Scientist: The target is a protein kinase domain-containing protein from flowering plants (Mesangiospermae): MAYRKKIDTLSRVNHKNFVNLLGYCEEDEPFLRMMVFEYAPNGTLYEHLHVKEVEHLDWNTRIRIIMGIAYCLQYMNHELNPPVAHPSLQSSFIFLTDDYAAKIGDISFWTDIASKSKISSEDELEHSELSRLADSEMNVYSFGILLLEIISGMLPYSEEKGSLVNWAAQYLNDKRSISYMIDPTLKSFNNNELDIICEVIQDCIHLDSRQRPTMREVTYKLREVIAISPDAATPRLSPLWWAELEILSVEAT

The starting minibinder is: MSEEQRRRVRRLARKVEDALRAKGLDFEVEVEDNDDDDDDEMVVEFVIIGDDDGNKVMLVADAKEDQ

Co-folded model of the target and the binder:
């Protein structure tokens, strides 16, 4: 039953910045199911922001990742009918292709795996609960948090600094201060791009969800300054998105 | 995951390879993430298959029915 709901939802999503479900099959007696997904070989955005032993991302790569996520969220929220919201938008579910484009991962599957994770804290529980609300307003809020994480290289919560949103508030209110939030591992960044990203962050994290923009509005505003088209945010090679494996499940009896 | 379940996963992976080959895509197993013989708690197994052009697919197998 829940497996079938996951399949139905995932089958409706087909985007170059998403980890697409290509097909599935099942066996009876004893039960075994297999799902077939696109693969992104360079791990997660979380690793590339927060793990010292992992290759750090330069500014242009981070901007391309940001735009890929934004385009995919716009697609899921506004181009699918009914709309699809990602229930847990966070850096550990953003996967990186061999040319470092972003692919949003399937949260239904990763939620089950995350419950077996050794990472459990009040802050994680709070974030998990918010991500289960699976609606477009929460995706916009989570996207705002993700933008802060990407530009700063800081965790959304740390014991030392507390909530990233609260820490950033002192800088977001003054354009002259926003550069102090920049990840110190970055050798350079574009001030105009930083400015528009910070404006979008403030819009997305608005406490009143009714005042938050749509992902269409977010993407439009980012594009006023960031000149990365949907095609430019797309992975260099993705022949599998047109491979048409969606019929595997019909033949698995 | 037990040894029998691993054989079943490999059998399903070959079915996927065959289906891909029938569509003109020649994929072969590159990585199996299951060599921890640890354990009875693990019901999910990952296999990565790839082609000569560097395209890859992840297969995720789950032996537990939904509860």
């Amino acid at each position: 039953m829940a497996y079938r709901k996951k399949i139905d939802t995932l089958s409706r999503v087909n985007h170059k910045n998403f980890v697409n479900l290509l097909g599935y099959c099942e066996e009876d007696e004893p039960f075994l199911r297999m799902m077939v997904f696109e693969y992104a070989p360079n791990g997660t955005l979380y690793e590339h922001l927060h793990v010292k032993e992992v290759e750090h991302l330069d500014w242009n790569t981070r901007i391309r990742i940001i735009m890929g996520i934004a385009y995919c969220l716009q697609y899921m929220n506004h181009e699918l009918n009914p709309p699809v919201a990602h229930p847990s938008l966070q850096s550990s579910f953003i996967f990186l292709t061999d040319d470092y484009a972003a692919k949003i991962g399937d949260i239904s599957f990763w939620t089950d795996i995350a419950s077996k994770s050794k990472i459990s804290s009040e802050d994680e529980l709070e974030h998990s609960e918010l991500s289960r609300l699976a609606d477009s307003e929460m995706n916009v809020y989570s996207f705002g948090i993700l933008l802060l994480e990407i530009i700063s290289g800081m965790l959304p919560y740390s014991e030392e600094k507390g909530s990233l949103v609260n820490w950033a508030a002192q800088y977001l209110n003054d354009k002259r201060s926003i550069s102090y939030m920049i990840d110190p591992t970055l050798k350079s960044f574009n001030n105009n791009e930083l400015d528009i990203i910070c404006e979008v962050i403030q819009d997305c994290i608005h406490l009143d969800s009714r005042q938050r923009p749509t992902m269409r509005e977010v993407t439009y505003k980012l594009r006023e300054v960031i000149a990365i088209s949907p095609d430019a945010a797309t992975p260099r090679l993705s022949p599998l998105w047109w491979a048409e494996l969606e019929i595997l499940s019909v033949e698995a009896t | 995951m037990s040894e029998e379940q691993r054989r079943r996963v490999r059998r399903l992976a070959r079915k996927v390879e065959d289906a891909l080959r029938a569509k003109g895509l020649d994929f072969e197993v590159e990585v199996e993430d299951n060599d921890d013989d640890d354990d009875d708690e693990m019901v999910v197994e990952f296999v990565i298959i790839g082609d000569d052009d560097g395209n890859k697919v992840m297969l995720v197998a789950d032996a537990k029915e939904d509860q």

All structures and binding outcomes here are computed, with no experiments behind them.

What happens to predicted affinity when the binder gets Lys56→Glu and Met58→Phe? Both sit in its third strand against target Tyr39, and Met58 pairs its backbone with target Phe37.

Colleague: Predicted affinity falls sharply, and no reliable binding position emerges. The reversed charge or the bulky ring may disturb the strand pairing, but I can't separate them.

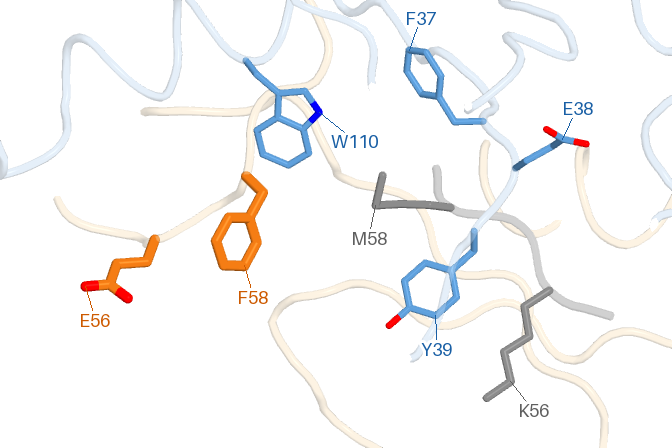
Binder Lys56→Glu and Met58→Phe overlaid on the earlier pose near target Phe37, Glu38, Tyr39 and Trp110, with old side chains gray, new ones orange and target residues blue. Only one of the repeated predictions is pictured each time, with dashes for its possible hydrogen bonds; some don't hold up in repeat predictions, and the text doesn't count them.

Scientist: Take Met58→Val alone, at that same contact with target Phe37 and Tyr39. Is this candidate predicted to hold on more tightly?

Colleague: Seemingly not; its modelled grip loosens greatly, and its placement is uncertain. Valine generally suits strands, but its short, branched side chain may fit beside Tyr39 less well than a long, flexible one.

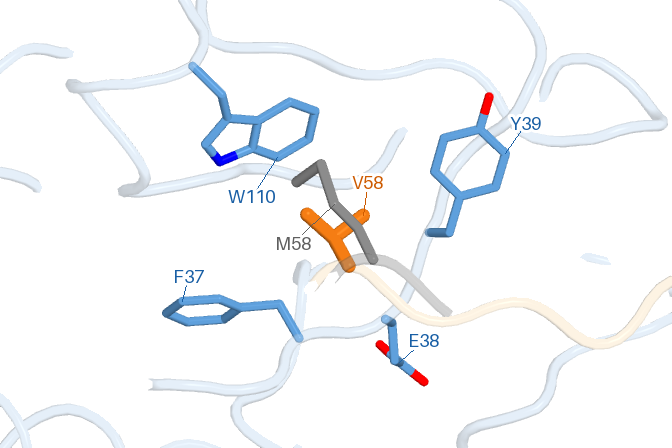
Binder Met58→Val with target Phe37, Glu38, Tyr39 and Trp110.

Scientist: Asp66, in the binder's tail, only grazes target Met1 and Ala2. Any predicted binding penalty from Asp66→Glu?

Colleague: Yes, a large one, with no dependable docking. The mutation keeps the charge and adds just a methylene, so those faint contacts don't explain it.

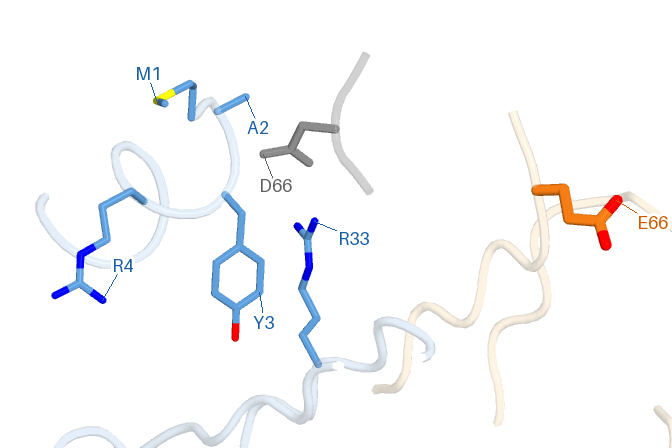
Binder Asp66→Glu overlaid on the earlier pose near target Met1, Ala2, Tyr3, Arg4 and Arg33.

Scientist: Consider Arg8→Val, Lys23→Ala and Lys64→Glu. In the binder's helix, Arg8 forms a salt bridge with target Glu27, hydrogen-bonds to Pro30's backbone and touches Leu32, while Lys23 rests on target Leu245. Tail residue Lys64 brushes target Phe31. Is this candidate predicted to bind worse than the current lead, still the starting design?

Colleague: Yes, far worse, and it has no trustworthy pose. Valine can supply neither of Arg8's polar bonds, a plausible cause, though the other mutations may contribute.

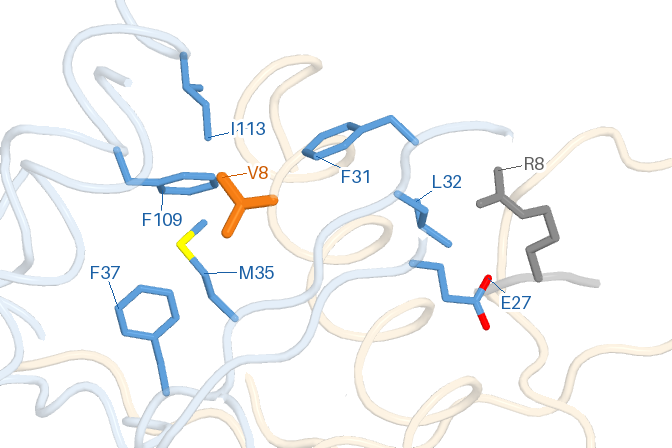
Binder Arg8→Val overlaid on the earlier pose, with target residues including Glu27, Phe31 and Leu32.

Scientist: Helix residue Leu12 lies against target Cys25, Glu27, Leu32 and Met34. Lys23 meets target Leu245, and strand residue Asp62 pairs backbones with target Arg33. Would Leu12→Phe, Lys23→Arg and Asp62→Ser be a gain or a loss for binding?

Colleague: A predicted gain, making this the current lead. Phe12 covers target Tyr24, Cys25, Met34 and Val36, Arg23 skims Glu244 and Glu246, and Ser62 keeps the pairing. Binder Glu4 and Gln5 now reach target Pro30, and Gln5 bonds to Phe31's backbone, although Arg8 loses its hydrogen bond to Pro30. An aromatic ring plausibly suits that largely hydrophobic sheet surface, but the credit belongs to the set.

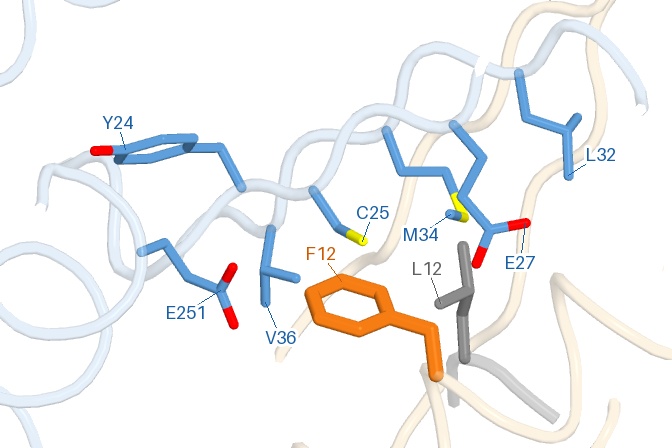
Binder Leu12→Phe with target residues including Tyr24, Cys25, Met34 and Val36.

Scientist: Do Met58→Ala, Ala63→Met and Glu65→Arg leave predicted affinity intact? Met58 contacts target Phe37 and Tyr39. In the tail, Ala63 grazes target Phe31 and Leu32, and Glu65 leans on Phe31.

Colleague: No, predicted affinity drops steeply. Ala58 retains the backbone pairing and some Tyr39 contact, and Met63 meets Leu32. Arg65 has no lasting partner, while binder Lys64 takes up Phe31. Less coverage of Tyr39 or the rearranged tail could be responsible.

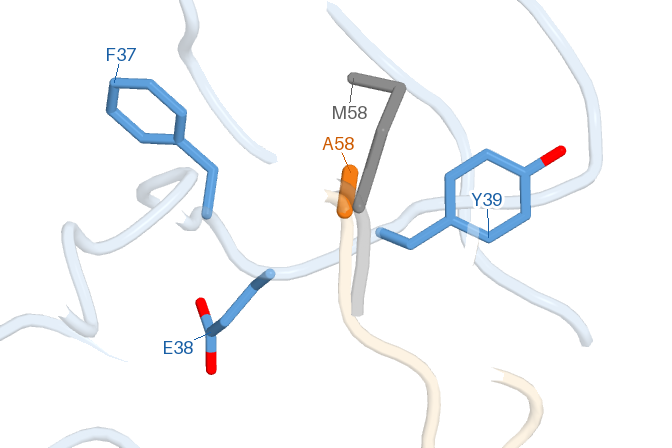
Binder Met58→Ala with target Phe37, Glu38 and Tyr39.

Scientist: In the current lead, Lys56 lies against target Tyr39 and pairs with its backbone. What happens to predicted affinity with Lys56→Leu?

Colleague: It falls a long way. Leu56 keeps both interactions and even adds target Pro41, so the contacts don't account for the result. Perhaps lysine's charge or flexibility matters at this end of the strand.

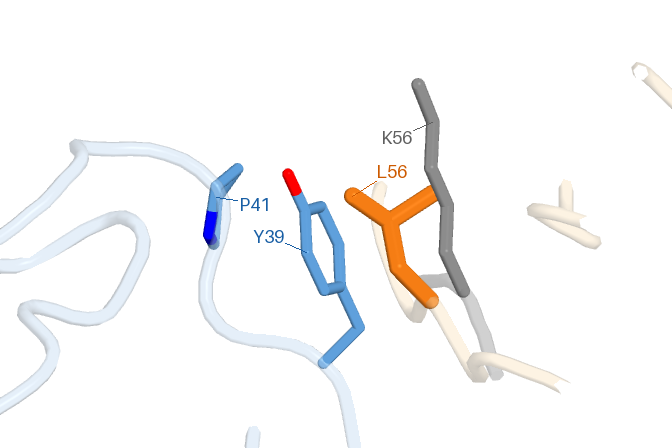
Binder Lys56→Leu with target Tyr39 and Pro41.

Scientist: Arg23 lightly touches target Glu244 and Glu246, and strand residue Ala61 sits against target Met34. Should a candidate with Arg23→Val and Ala61→Asp hold on more tightly?

Colleague: Seemingly not; its predicted grip is far looser, with no convincing placement. I suspect Asp61, since burying a carboxylate against methionine is costly, but neither mutation is isolated.

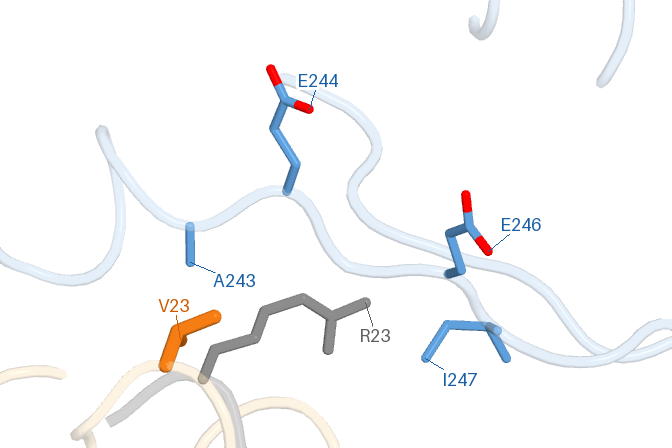
Binder Arg23→Val with target Ala243, Glu244, Glu246 and Ile247.

Scientist: Any predicted penalty from Phe12→Arg with Leu20→Ala? Phe12 covers target Tyr24, Cys25, Met34 and Val36, while Leu20, along the same helix, has no consistent target contact in the current lead.

Colleague: Yes, a heavy one, and the complex can't be modelled with confidence. Arginine would put a charge on a patch that accommodates leucine and phenylalanine. Shrinking Leu20 might also weaken the binder's own core.

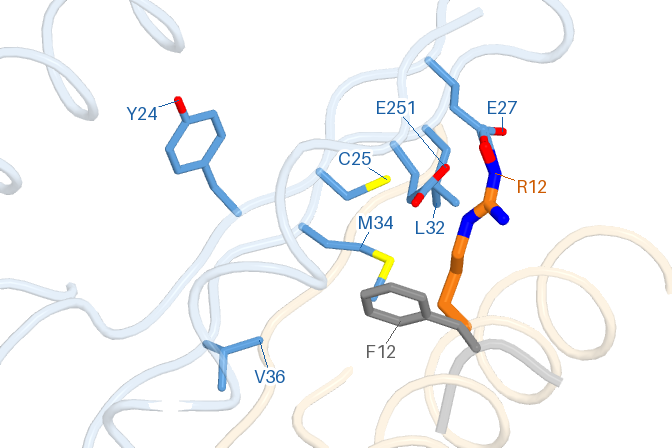
Binder Phe12→Arg with target residues including Tyr24, Cys25, Met34 and Val36.

Scientist: Asp53, in the loop before the binder's third strand, makes no persistent target contact. Is Asp53→Ala predicted to bind worse than the current lead?

Colleague: No, it is predicted to bind better and becomes the current lead. Ala53 has no regular partner either, so direct contacts offer no explanation. Removing a charge from this aspartate-rich loop may ease repulsion within it, or with target Asp98.

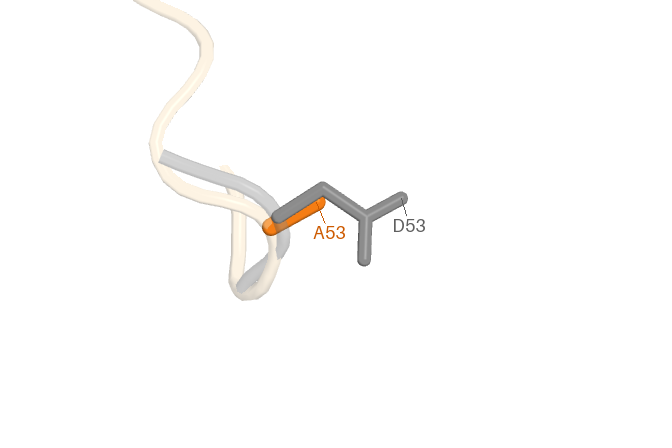
Binder Asp53→Ala, with no target residue close enough to draw.

Scientist: Would Asp52→Pro in that loop, together with Asp66→Glu in the tail, be a gain or a loss? Neither aspartate has a stable target contact at this point.

Colleague: A predicted gain, and both carry forward. Pro52 rests on target Arg236, and Glu66 brushes target Ala2. Binder Asp51 now hydrogen-bonds to target Ser238, and Ala53 meets target Thr97 and Asp98's backbone, while binder Val60 loses target Trp110. Proline may stiffen the loop in a useful shape. Asp66→Glu alone fared badly in the starting design, so its effect may depend on context, or proline may outweigh it.

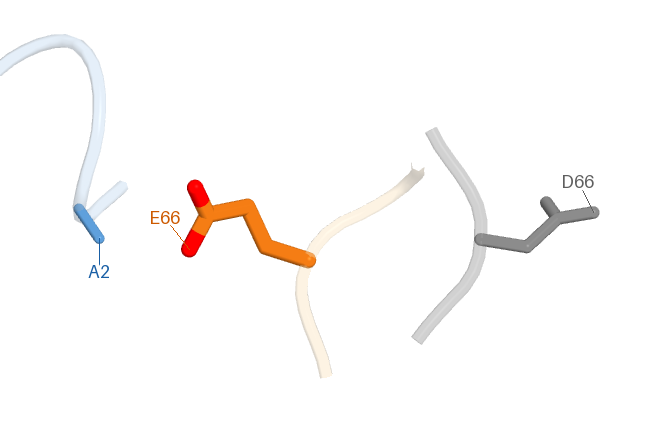
Binder Asp66→Glu near target Ala2, with the previous binder overlaid on the new pose.

Scientist: Gly54, in the same loop, just skims target Pro41 and Asp98. Does Gly54→Arg leave predicted affinity intact?

Colleague: No, predicted affinity actually increases, so this is now the current lead. Arg54 lies against Pro41, hydrogen-bonds to target Asn42 and forms a salt bridge with Asp98. Binder Ala53 gives up Thr97 and Asp98, while Glu66 settles against target Ala2 and bonds to Tyr3's backbone. A long, positive side chain probably fills space that glycine leaves empty and complements the acidic surroundings.

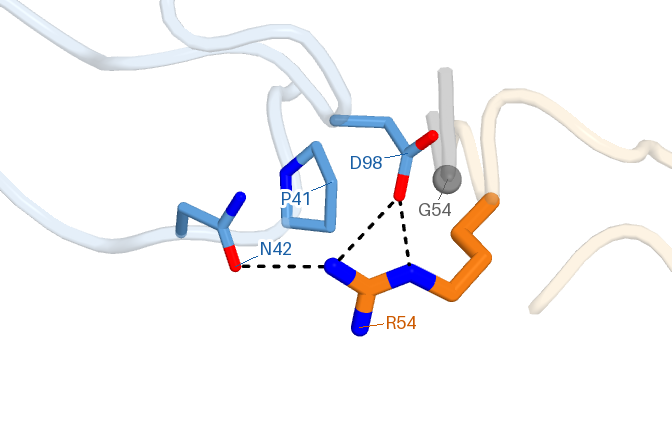
Binder Gly54→Arg with target Pro41, Asn42 and Asp98.

Scientist: What happens to predicted affinity with Gln5→Lys and Arg23→Thr? Gln5 touches target Pro30 and bonds to Phe31's backbone. Arg23 now bonds to the backbones of target Ala243 and Glu244 and lies against Ala243 and Leu245.

Colleague: It holds roughly steady, so the current lead stays. Lys5 touches Pro30 and Leu32, Thr23 keeps only Leu245, and binder Glu66 no longer rests on target Met1. The helix hydrogen bonds that disappear seem dispensable, perhaps because water competes for them and nonpolar contact remains.

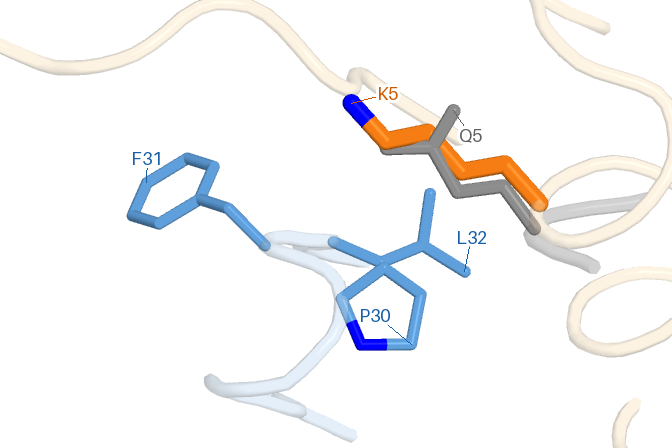
Binder Gln5→Lys with target Pro30, Phe31 and Leu32.

Scientist: Helix residue Arg11 forms a salt bridge with target Glu27, and Arg54 engages target Pro41, Asn42 and Asp98. With Arg11→Leu and Arg54→Lys, should the binder hold on more tightly?

Colleague: Seemingly not; its predicted grip stays similar, and neither mutation is kept. Leu11 makes no lasting contact, Lys54 retains only Pro41, and binder Asn55 picks up target Pro239. Arg8 may be enough for Glu27, and reach and positive charge at position 54 may count for more than arginine's particular bonds.

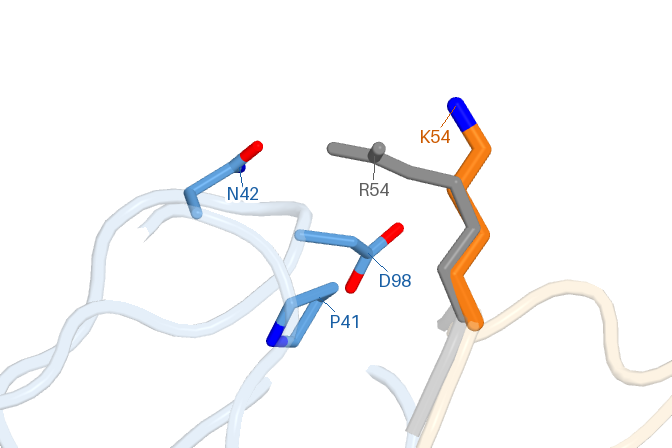
Binder Arg54→Lys with target Pro41, Asn42 and Asp98.

Scientist: Any predicted penalty from Met58→Arg, where methionine pairs with target Phe37 and lies along Tyr39?

Colleague: None, and no bonus either, so Met58 stays. Arg58 preserves both interactions and adds a hydrogen bond to Tyr39, while binder Glu66 loses one to target Met1. Arginine's long, flexible stem probably stands in for methionine, something phenylalanine, valine and alanine would imitate poorly.

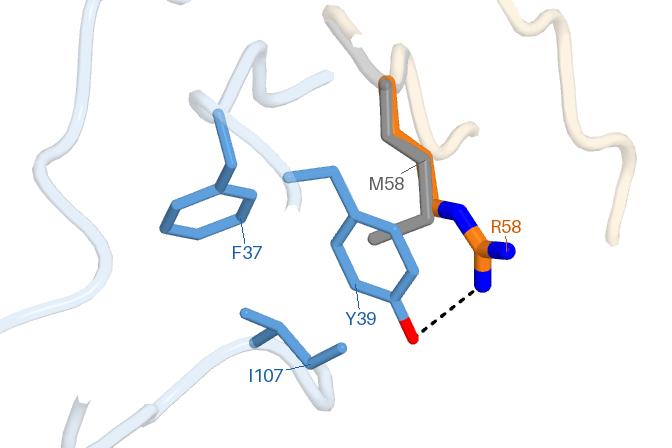
Binder Met58→Arg with target Phe37, Tyr39 and Ile107.

Scientist: Take Gln5→His, Ala53→Glu and Lys56→Pro. Gln5 contacts target Pro30 and Phe31, Ala53 now rests on target Arg236, and Lys56 pairs with target Tyr39. Is this candidate predicted to bind worse than the current lead?

Colleague: Yes, far worse. His5 keeps glutamine's contacts and adds target Leu32, Glu53 shifts to target Leu237, and Pro56 keeps Tyr39 and adds Pro41. Binder Asn55 also meets Tyr39, but Arg54 loses Pro41, Asn42 and Asp98. The restored negative charge or a rigid proline in place of lysine may displace the loop, though neither is isolated.

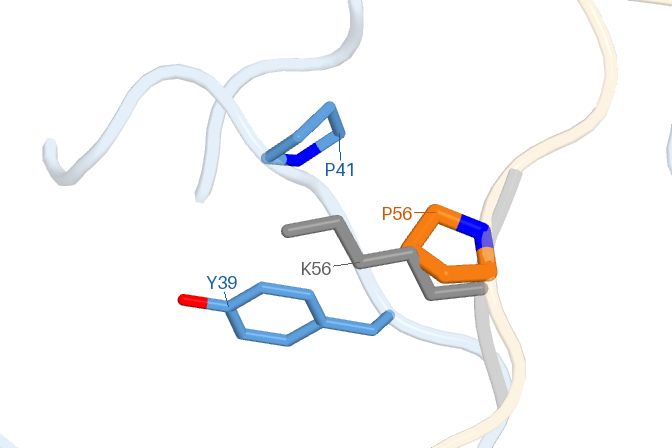
Binder Lys56→Pro with target Tyr39 and Pro41.

Scientist: Which design comes out best overall?

Colleague: The one combining Leu12→Phe, Lys23→Arg, Asp52→Pro, Asp53→Ala, Gly54→Arg, Asp62→Ser and Asp66→Glu. It has a confidently modelled interface and is predicted to bind far better than the start. Its sequence is: MSEEQRRRVRRFARKVEDALRARGLDFEVEVEDNDDDDDDEMVVEFVIIGDPARNKVMLVASAKEEQ

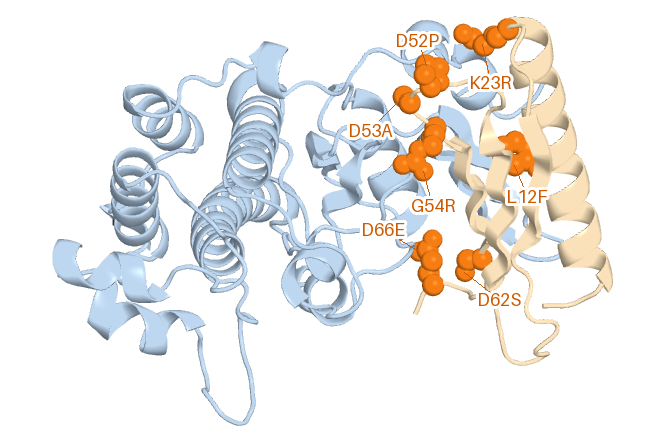
The final complex, with the target pale blue, the binder pale orange and side chains that differ from the start as orange spheres.

Scientist: So what does this target want from a binder?

Colleague: The predictions favor a strand whose positions 56, 58, 60 and 62 pair with the backbones of target Tyr39, Phe37, Met35 and Arg33. They prefer lysine at 56 and a long, flexible side chain at 58. Nonpolar binder residues Val9, Phe12, Leu59 and Ala61 cover the patch around target Met34, while Arg8 pairs with target Glu27. The loop does best with fewer acidic residues and a long, positive side chain at 54, near target Pro41 and Asp98. Binder positions 5, 11 and 23 appear more forgiving.

The predictions disfavor valine at 58 and leucine at 56. Less certainly, because they come with other mutations, they also discourage charges at 12 or 61, a short or aromatic residue at 58, an acid at 53 and losing Arg8. Extra contacts alone don't ensure better predicted binding.